# Shaping a minibinder for a PTS EIIB domain

Our target is a PTS EIIB type-3 domain-containing protein from Eubacteriales, and the sequence may represent just one domain of it.

Target sequence: MKIILVCYSGSSASILKDRMLAWCRANLIDADVIIASLAGLDEDQEDADIVLVGPQVRCALSNIRERVPEQIPVLAVDTRDYGMAKGDRIMQEALEEIRRFREQRGL

Starting minibinder, 79 residues long: HRPPTLADFIAYARRNAAAGDIVGRFQLEVVRRVAERAGADMLQRIFDRAARDNPGLDAAGLFSRFHVYLLLFEEELDQ

Predicted structure:
Amino acid sequence: MKIILVCYSGSSASILKDRMLAWCRANLIDADVIIASLAGLDEDQEDADIVLVGPQVRCALSNIRERVPEQIPVLAVDTRDYGMAKGDRIMQEALEEIRRFREQRGL
Amino acid sequence: HRPPTLADFIAYARRNAAAGDIVGRFQLEVVRRVAERAGADMLQRIFDRAARDNPGLDAAGLFSRFHVYLLLFEEELDQ
Repeated sequence: MKIILVCYSGSSASILKDRMLAWCRANLIDADVIIASLAGLDEDQEDADIVLVGPQVRCALSNIRERVPEQIPVLAVDTRDYGMAKGDRIMQEALEEIRRFREQRGL
Repeated sequence: HRPPTLADFIAYARRNAAAGDIVGRFQLEVVRRVAERAGADMLQRIFDRAARDNPGLDAAGLFSRFHVYLLLFEEELDQ
């Protein structure tokens, strides 16, 4: 599973990434979390299972949706979960969004 | 090398907005709204809390965390 996290600064998101990966390991999920800037988003997204949008960049949500292939879900991360680095909640919401998105598309 | 300040954040956001960065504009807008609703003293307290909670980050990292703290505070005001 490949997750793109679009955020403002990669240095501030490393704790959140670590917690997301720790939850995945504890739940026997093989996942990778790629931290991307708005500028770098196009380079990493092609094989992503989901694109997560950090609250600092939510002003660009429609721009992000246009740049991400239609078969890839885009989800804005809850500000409280992001700010408190609740990696478990963010991963659970991401997995649910992937499930819902695939069901809507008959996958 | 001195710690970044709230004034440093505002100057940073202004430079980015002047260069066409939508996030810089967003940062200035949330600062203005929080200052209008809760006052300049509260804005400073939020910055000081973000700095205290996030030691060891570079300036950009601290500014990113402060931006999140502002958004959380604004959400609390809306409730």

Picture the target's site as three neighboring patches. One holds Y8 and the serines S9, S11 and S12. Another is a loop running from P55 to A60, with the positively charged R58. The third is helical and offers T79, R80, Y82, G83 and M84. The binder meets them mainly through its helices 2 and 4.

Every structure and binding effect we discuss is computed, not measured. Each design mutates the best sequence so far, which we call the parent sequence.

## 1. V23Y

We begin in binder helix 2, where V23 rests against target Y8. The V23Y variant is predicted to bind the target about as well, so the parent sequence stays.

The tyrosine keeps that contact, reaches target L38 and V57, and hydrogen bonds to the L38 backbone. Meanwhile, binder Y12, I22 and F26 each lose some packing, so gains and losses may cancel.

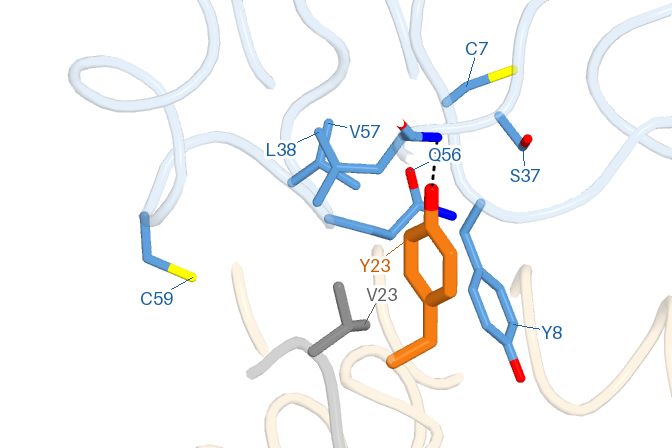
V23Y near target Y8, L38 and V57, with the old side chain gray, the new one orange and target residues blue. These views use one predicted model apiece and draw its polar contacts as dashes; the discussion ignores those that don't recur across predictions.

## 2. F26W

A turn along the helix, binder F26 lies against target Q56, R58 and C59. With F26W, the predicted association is on par with that of the parent sequence, which we keep.

The larger ring adds target P55, and binder I22 reaches target A60. Binder D21 gains a hydrogen bond to target Y8 as binder Y12 loses its own. More contact, it seems, need not mean a better fit.

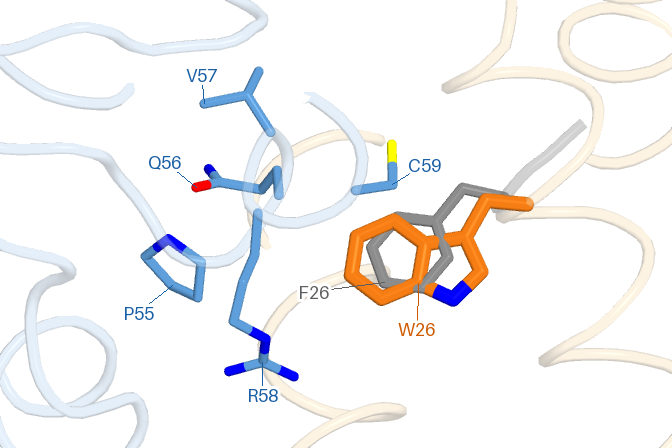
F26W beside the target loop from P55 to C59.

## 3. A60S

Binder A60, in helix 4, only grazes target S9. Our model estimates that A60S leaves binding essentially unchanged, and alanine stays.

The serine merely brushes target S9 and S11, while binder R65 settles against target G83. Position 60 is probably too peripheral for an added hydroxyl to matter.

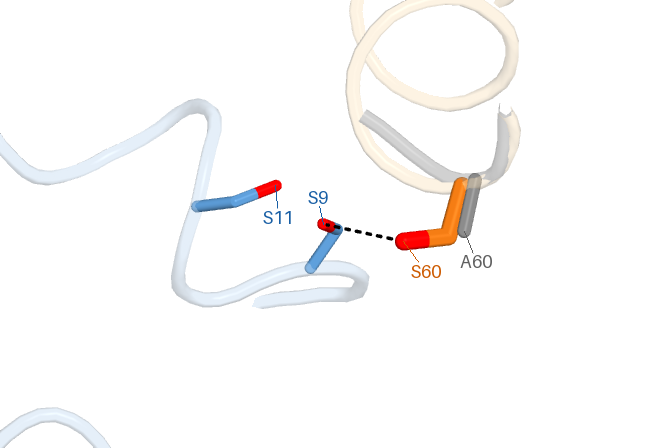
A60S with target S9 and S11.

## 4. D58H

Now take binder D58, a loop residue hydrogen bonded to target S11. In the model, the D58H variant engages the target about as strongly as the parent sequence does, and it is not carried forward.

The histidine finds no lasting contact, which suggests that the original hydrogen bond contributes little.

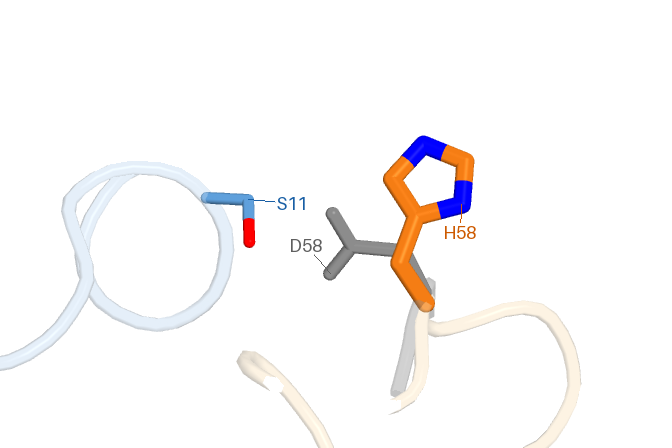
D58H next to target S11.

## 5. S64D and F66A

Both mutations are in binder helix 4. S64 touches target Y8 and hydrogen bonds to target S12 and Q56, while F66 has no consistent target contact. Put simply, the pair is predicted to make this binder stick more tightly, and it gives us a new parent sequence.

D64 keeps hydrogen bonds to target S12 and Q56, and now nestles against those residues and S9 instead of Y8. Binder D21 replaces Y12 in bonding to target Y8, and binder L57 meets target S12. A carboxylate plausibly suits these hydroxyl and amide donors, but we cannot separate its effect from that of F66A.

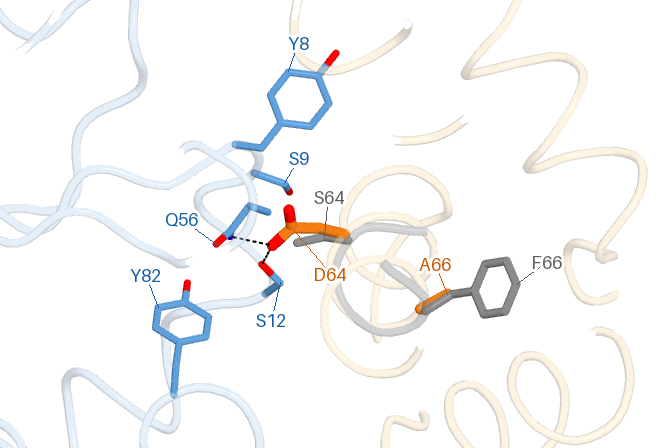
S64D and F66A, with target S9, S12 and Q56 among the residues shown.

## 6. N16I, D21Y and V68Q

Binder N16, in helix 1, and D21, in a loop, both hydrogen bond to target Y8. Binder V68, in helix 4, sits against target P55, Q56 and Y82. This variant is predicted to bind far worse, and we set it aside.

The model cannot place it reliably, so we have no new contacts to read. Removing the polar partners of Y8 could be costly, as could putting an amide in the valine's place.

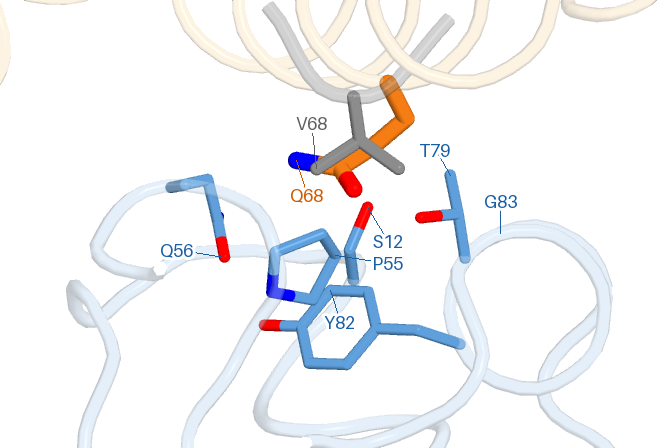
V68Q among target P55, Q56 and Y82.

## 7. D58L and D64N

Binder D58 hydrogen bonds to target S11, and binder D64 to target S12 and Q56. With both replaced, the computed association is strongly disfavored relative to the parent sequence, so the aspartates remain.

L58 makes no stable contact, and N64 leans on target Y8 without the former hydrogen bonds. Binder L57 and V68 also lose packing. Since D58H was tolerated, suspicion falls on losing the carboxylate at 64, although leucine at 58 may carry its own cost.

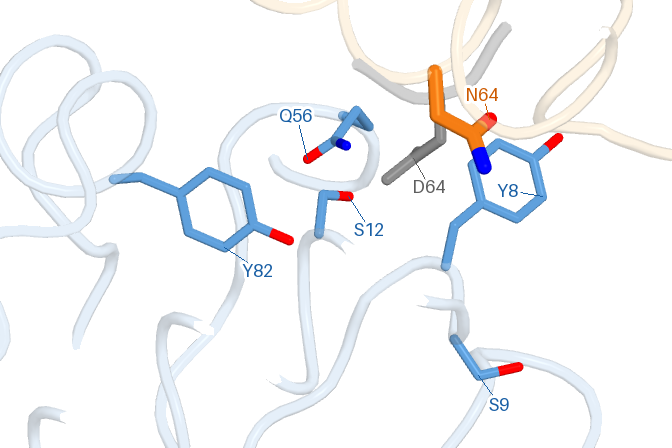
D64N with target Y8, S9, S12 and Q56.

## 8. L57H and V68T

Binder L57 touches target S12 from a loop, and binder V68 contacts target P55, Q56 and Y82. Our model estimates that these mutations greatly diminish binding, and neither is kept.

H57 still touches S12. T68 hydrogen bonds to Q56 but gives up the valine's packing. Threonine is about the size of valine, so polarity may be the trouble, though the histidine could share the blame.

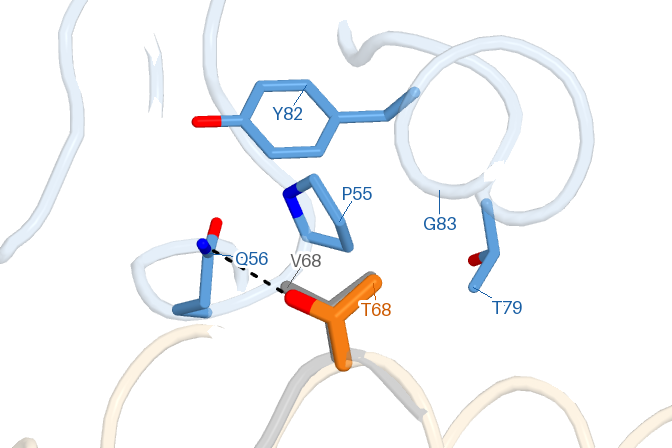
V68T facing target P55, Q56 and Y82.

## 9. N16Q, E75Q and E76Q

Binder N16 hydrogen bonds to target Y8. In binder helix 4, E75 forms a salt bridge with target R58 and a hydrogen bond with target T79, while E76 pairs with target R80. The variant is predicted to engage the target less strongly than the parent sequence, which stands.

Q16 preserves its bond, but Q75 and Q76 only skim T79 and R80. The likely cost is the salt bridges, since neutral amides cannot complement the arginines' charge.

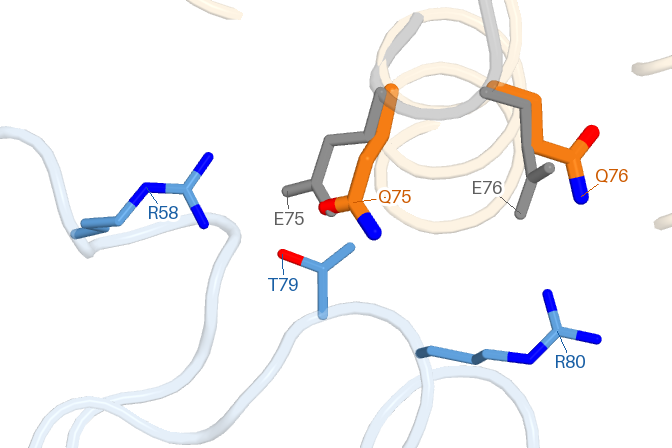
E75Q and E76Q opposite target R58, T79 and R80.

## 10. R65M

Binder R65, in helix 4, lies against target S12 and G83 and hydrogen bonds to the G83 backbone. R65M is expected to make this binder stick more tightly, and it joins the parent sequence.

Methionine loses the hydrogen bond but keeps the packing, and binder Y69 now meets target M84. Perhaps this spot values a long, flexible chain, and methionine supplies one without the cost of partly burying a charge.

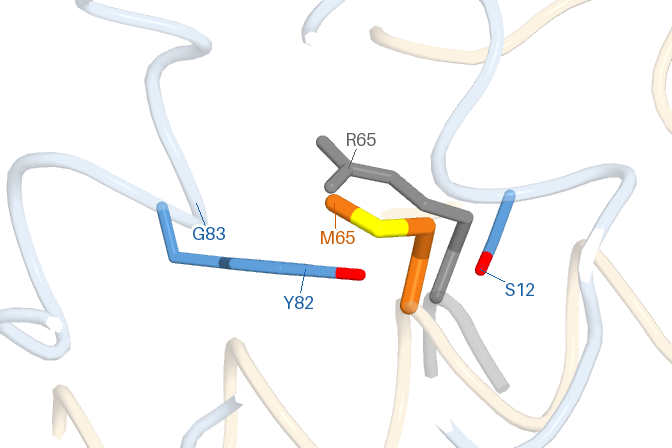
R65M beside target S12, Y82 and G83.

## 11. F26H

Back in helix 2, binder F26 currently touches target Q56 and C59. The F26H variant binds the target better in the prediction, so we carry it forward.

The smaller, more polar ring retains only the C59 contact, and nothing is gained elsewhere. The contacts do not explain this improvement.

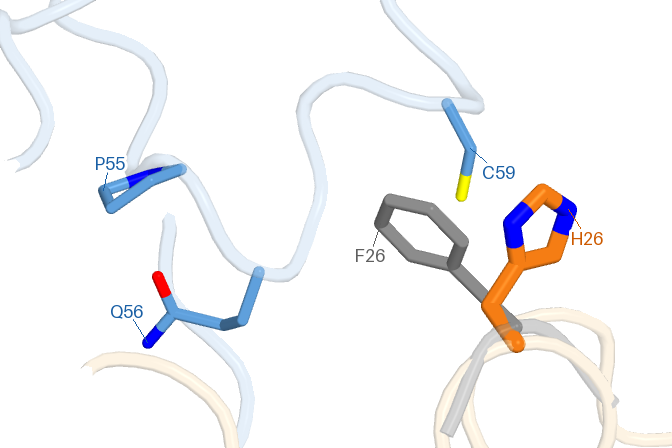
F26H near target P55, Q56 and C59.

## 12. H1S, I22E and H26W

Binder H1, at the start of the chain, has no regular target partner, while I22 and H26 in helix 2 both touch target C59. For the binder carrying these mutations, the modelled association is favored over the parent sequence, and we adopt all three.

W26 spreads across target V57, C59 and A60. Neither S1 nor E22 holds a contact, and binder V68 slips off target Q56. The broad tryptophan ring is a tempting explanation, but remember that F26W made little difference earlier. The surrounding sequence or the accompanying mutations may matter.

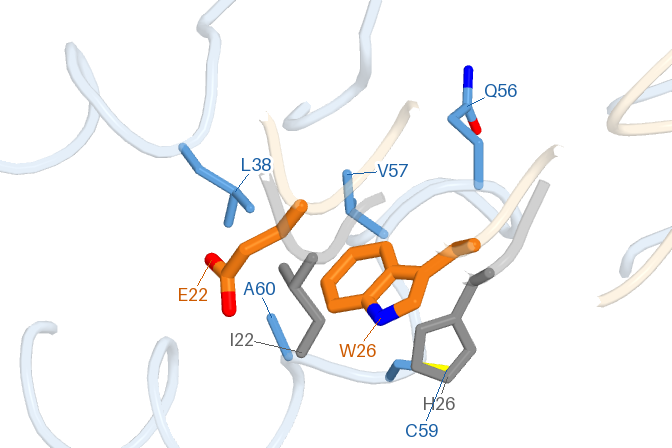
H26W and I22E with target V57, C59 and A60.

## 13. G24F

Binder G24, in helix 2, makes only glancing contact with target Y8. The G24F variant is computed to engage the target less strongly than the parent sequence, so glycine stays.

The new ring does reach Y8, but binder N16 loses its hydrogen bond to that tyrosine and binder D21 loses its packing there. The added bulk probably displaces partners that already serve Y8 well.

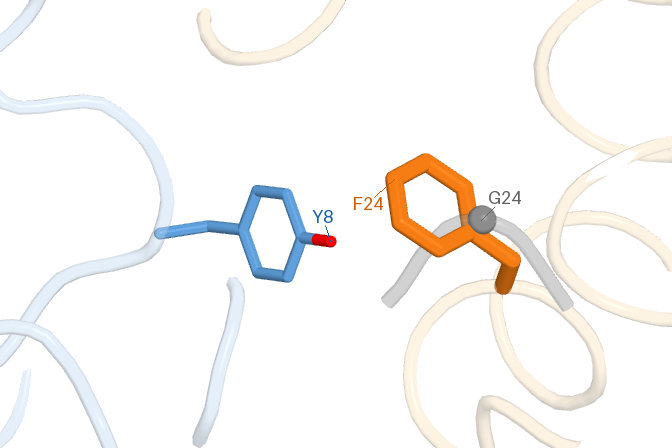
G24F alongside target Y8.

## 14. Q27M, V68L and E76Y

Binder Q27, in helix 2, just brushes target Y8. Binder V68 rests on target P55 and Y82, and binder E76 pairs with target R80. Our model estimates that this combination sharply diminishes binding, and we leave it behind.

M27 settles against Y8, and L68 adds target Q56 and G83. But Y76 loses the salt bridge, and binder Y69 comes away from target G83 and M84. Lost charge pairing and crowding by leucine are both plausible causes.

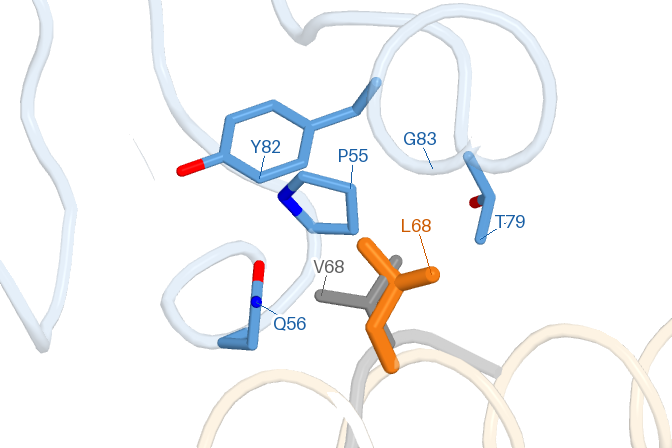
V68L amid target P55, Q56, Y82 and G83.

## 15. D64R, H67Y and V68R

Along binder helix 4, D64 hydrogen bonds to target S12 and Q56, H67 touches Q56, and V68 meets target P55 and Y82. These mutations are predicted to make the binder stick far less tightly, so the parent sequence is unchanged.

No dependable bound arrangement emerges. We can only infer that long, positive side chains and a larger ring ask too much of this closely fitted surface.

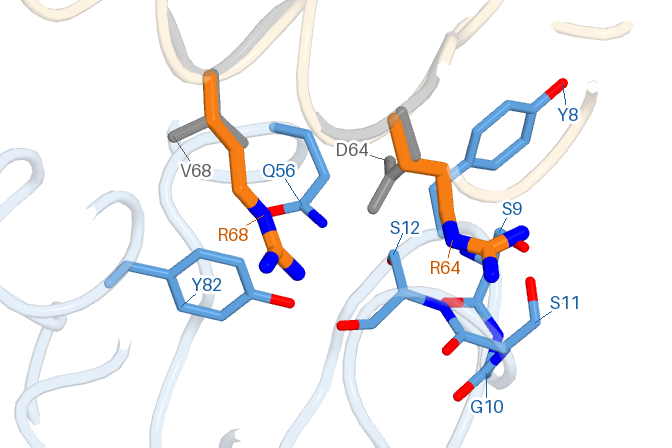
V68R and D64R laid onto the parent sequence's pose, near target S9, S12, Q56 and Y82.

## 16. L72Y

Binder L72, in helix 4, spans target T79 and R80. The L72Y variant is predicted to bind about as well, and leucine is retained.

Tyrosine touches only R80. Binder Y69 loses target M84, and binder E76 loses its salt bridge. The contacts do not show what offsets these losses, but that particular bridge may be dispensable.

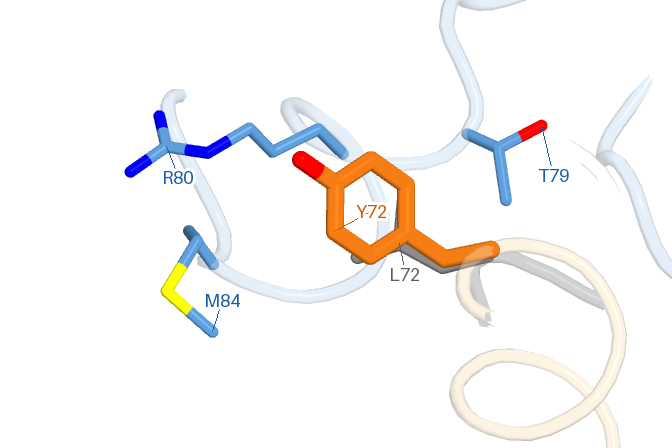
L72Y with target T79, R80 and M84.

## 17. M65N

Binder M65 lies against target S12 and G83. With M65N, the predicted association is heavily disfavored relative to the parent sequence, so methionine stays.

Asparagine loses S12 and scarcely reaches G83. Other contacts shift too, with binder D64 moving from target S9 toward Y8. Alongside the arginine and methionine results, this suggests that position 65 needs reach, preferably from a nonpolar chain.

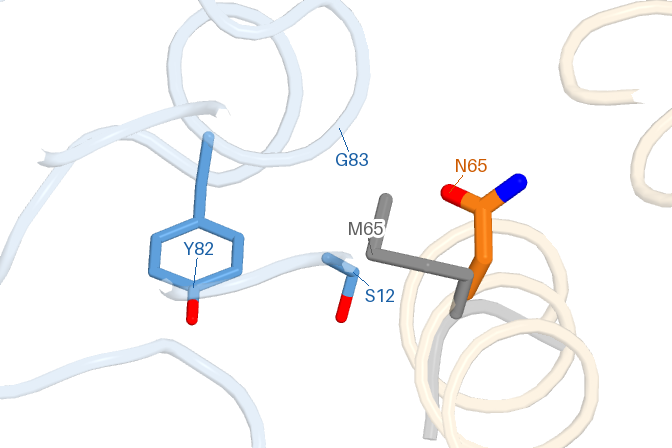
M65N near target S12, Y82 and G83.

## What this target wants from a binder

The best sequence is design 12, predicted to bind far better than our starting point. It carries H1S, I22E, F26W, S64D, R65M and F66A.

Final sequence: SRPPTLADFIAYARRNAAAGDEVGRWQLEVVRRVAERAGADMLQRIFDRAARDNPGLDAAGLFDMAHVYLLLFEEELDQ

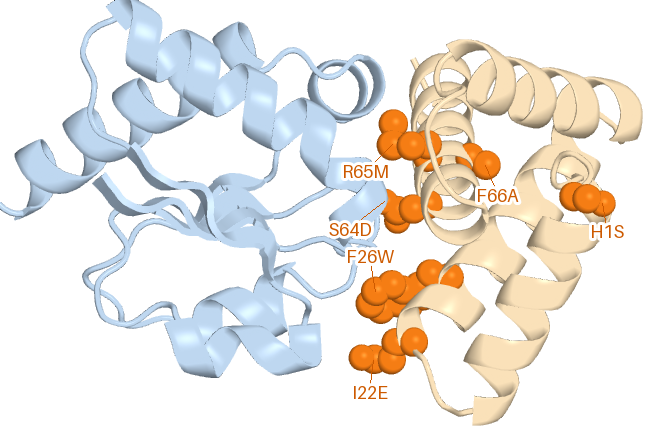
The whole final complex, with the target pale blue, the binder pale orange and side chains that differ from the start as orange spheres.

The predictions favor an interface built on binder helix 4. They favor aspartate at 64, hydrogen bonded to target S12 and Q56, and a compact, nonpolar valine at 68 against target P55 and Y82, although both lessons come from combined mutations. The cleanest evidence is at 65, where methionine against target S12 and G83 outperforms arginine and asparagine. Binder H67, Y69, L71 and L72 complete this face, and acidic residues at 75 and 76 complement target R58 and R80, with the R80 pairing apparently less essential.

Beyond that helix, the best design places tryptophan at binder position 26 over the target loop around C59, though the preferred ring may depend on context. It meets target Y8 with polar N16 and D21, nonpolar V23, and a glycine at 24 that leaves them room.

The predictions argue against bulk at binder position 24 and a short polar residue at 65. More tentatively, they argue against removing the charge at 64, neutralizing 75 and 76 together, or making 68 larger or polar. Here, extra contacts seem to offer little when they displace well-matched ones.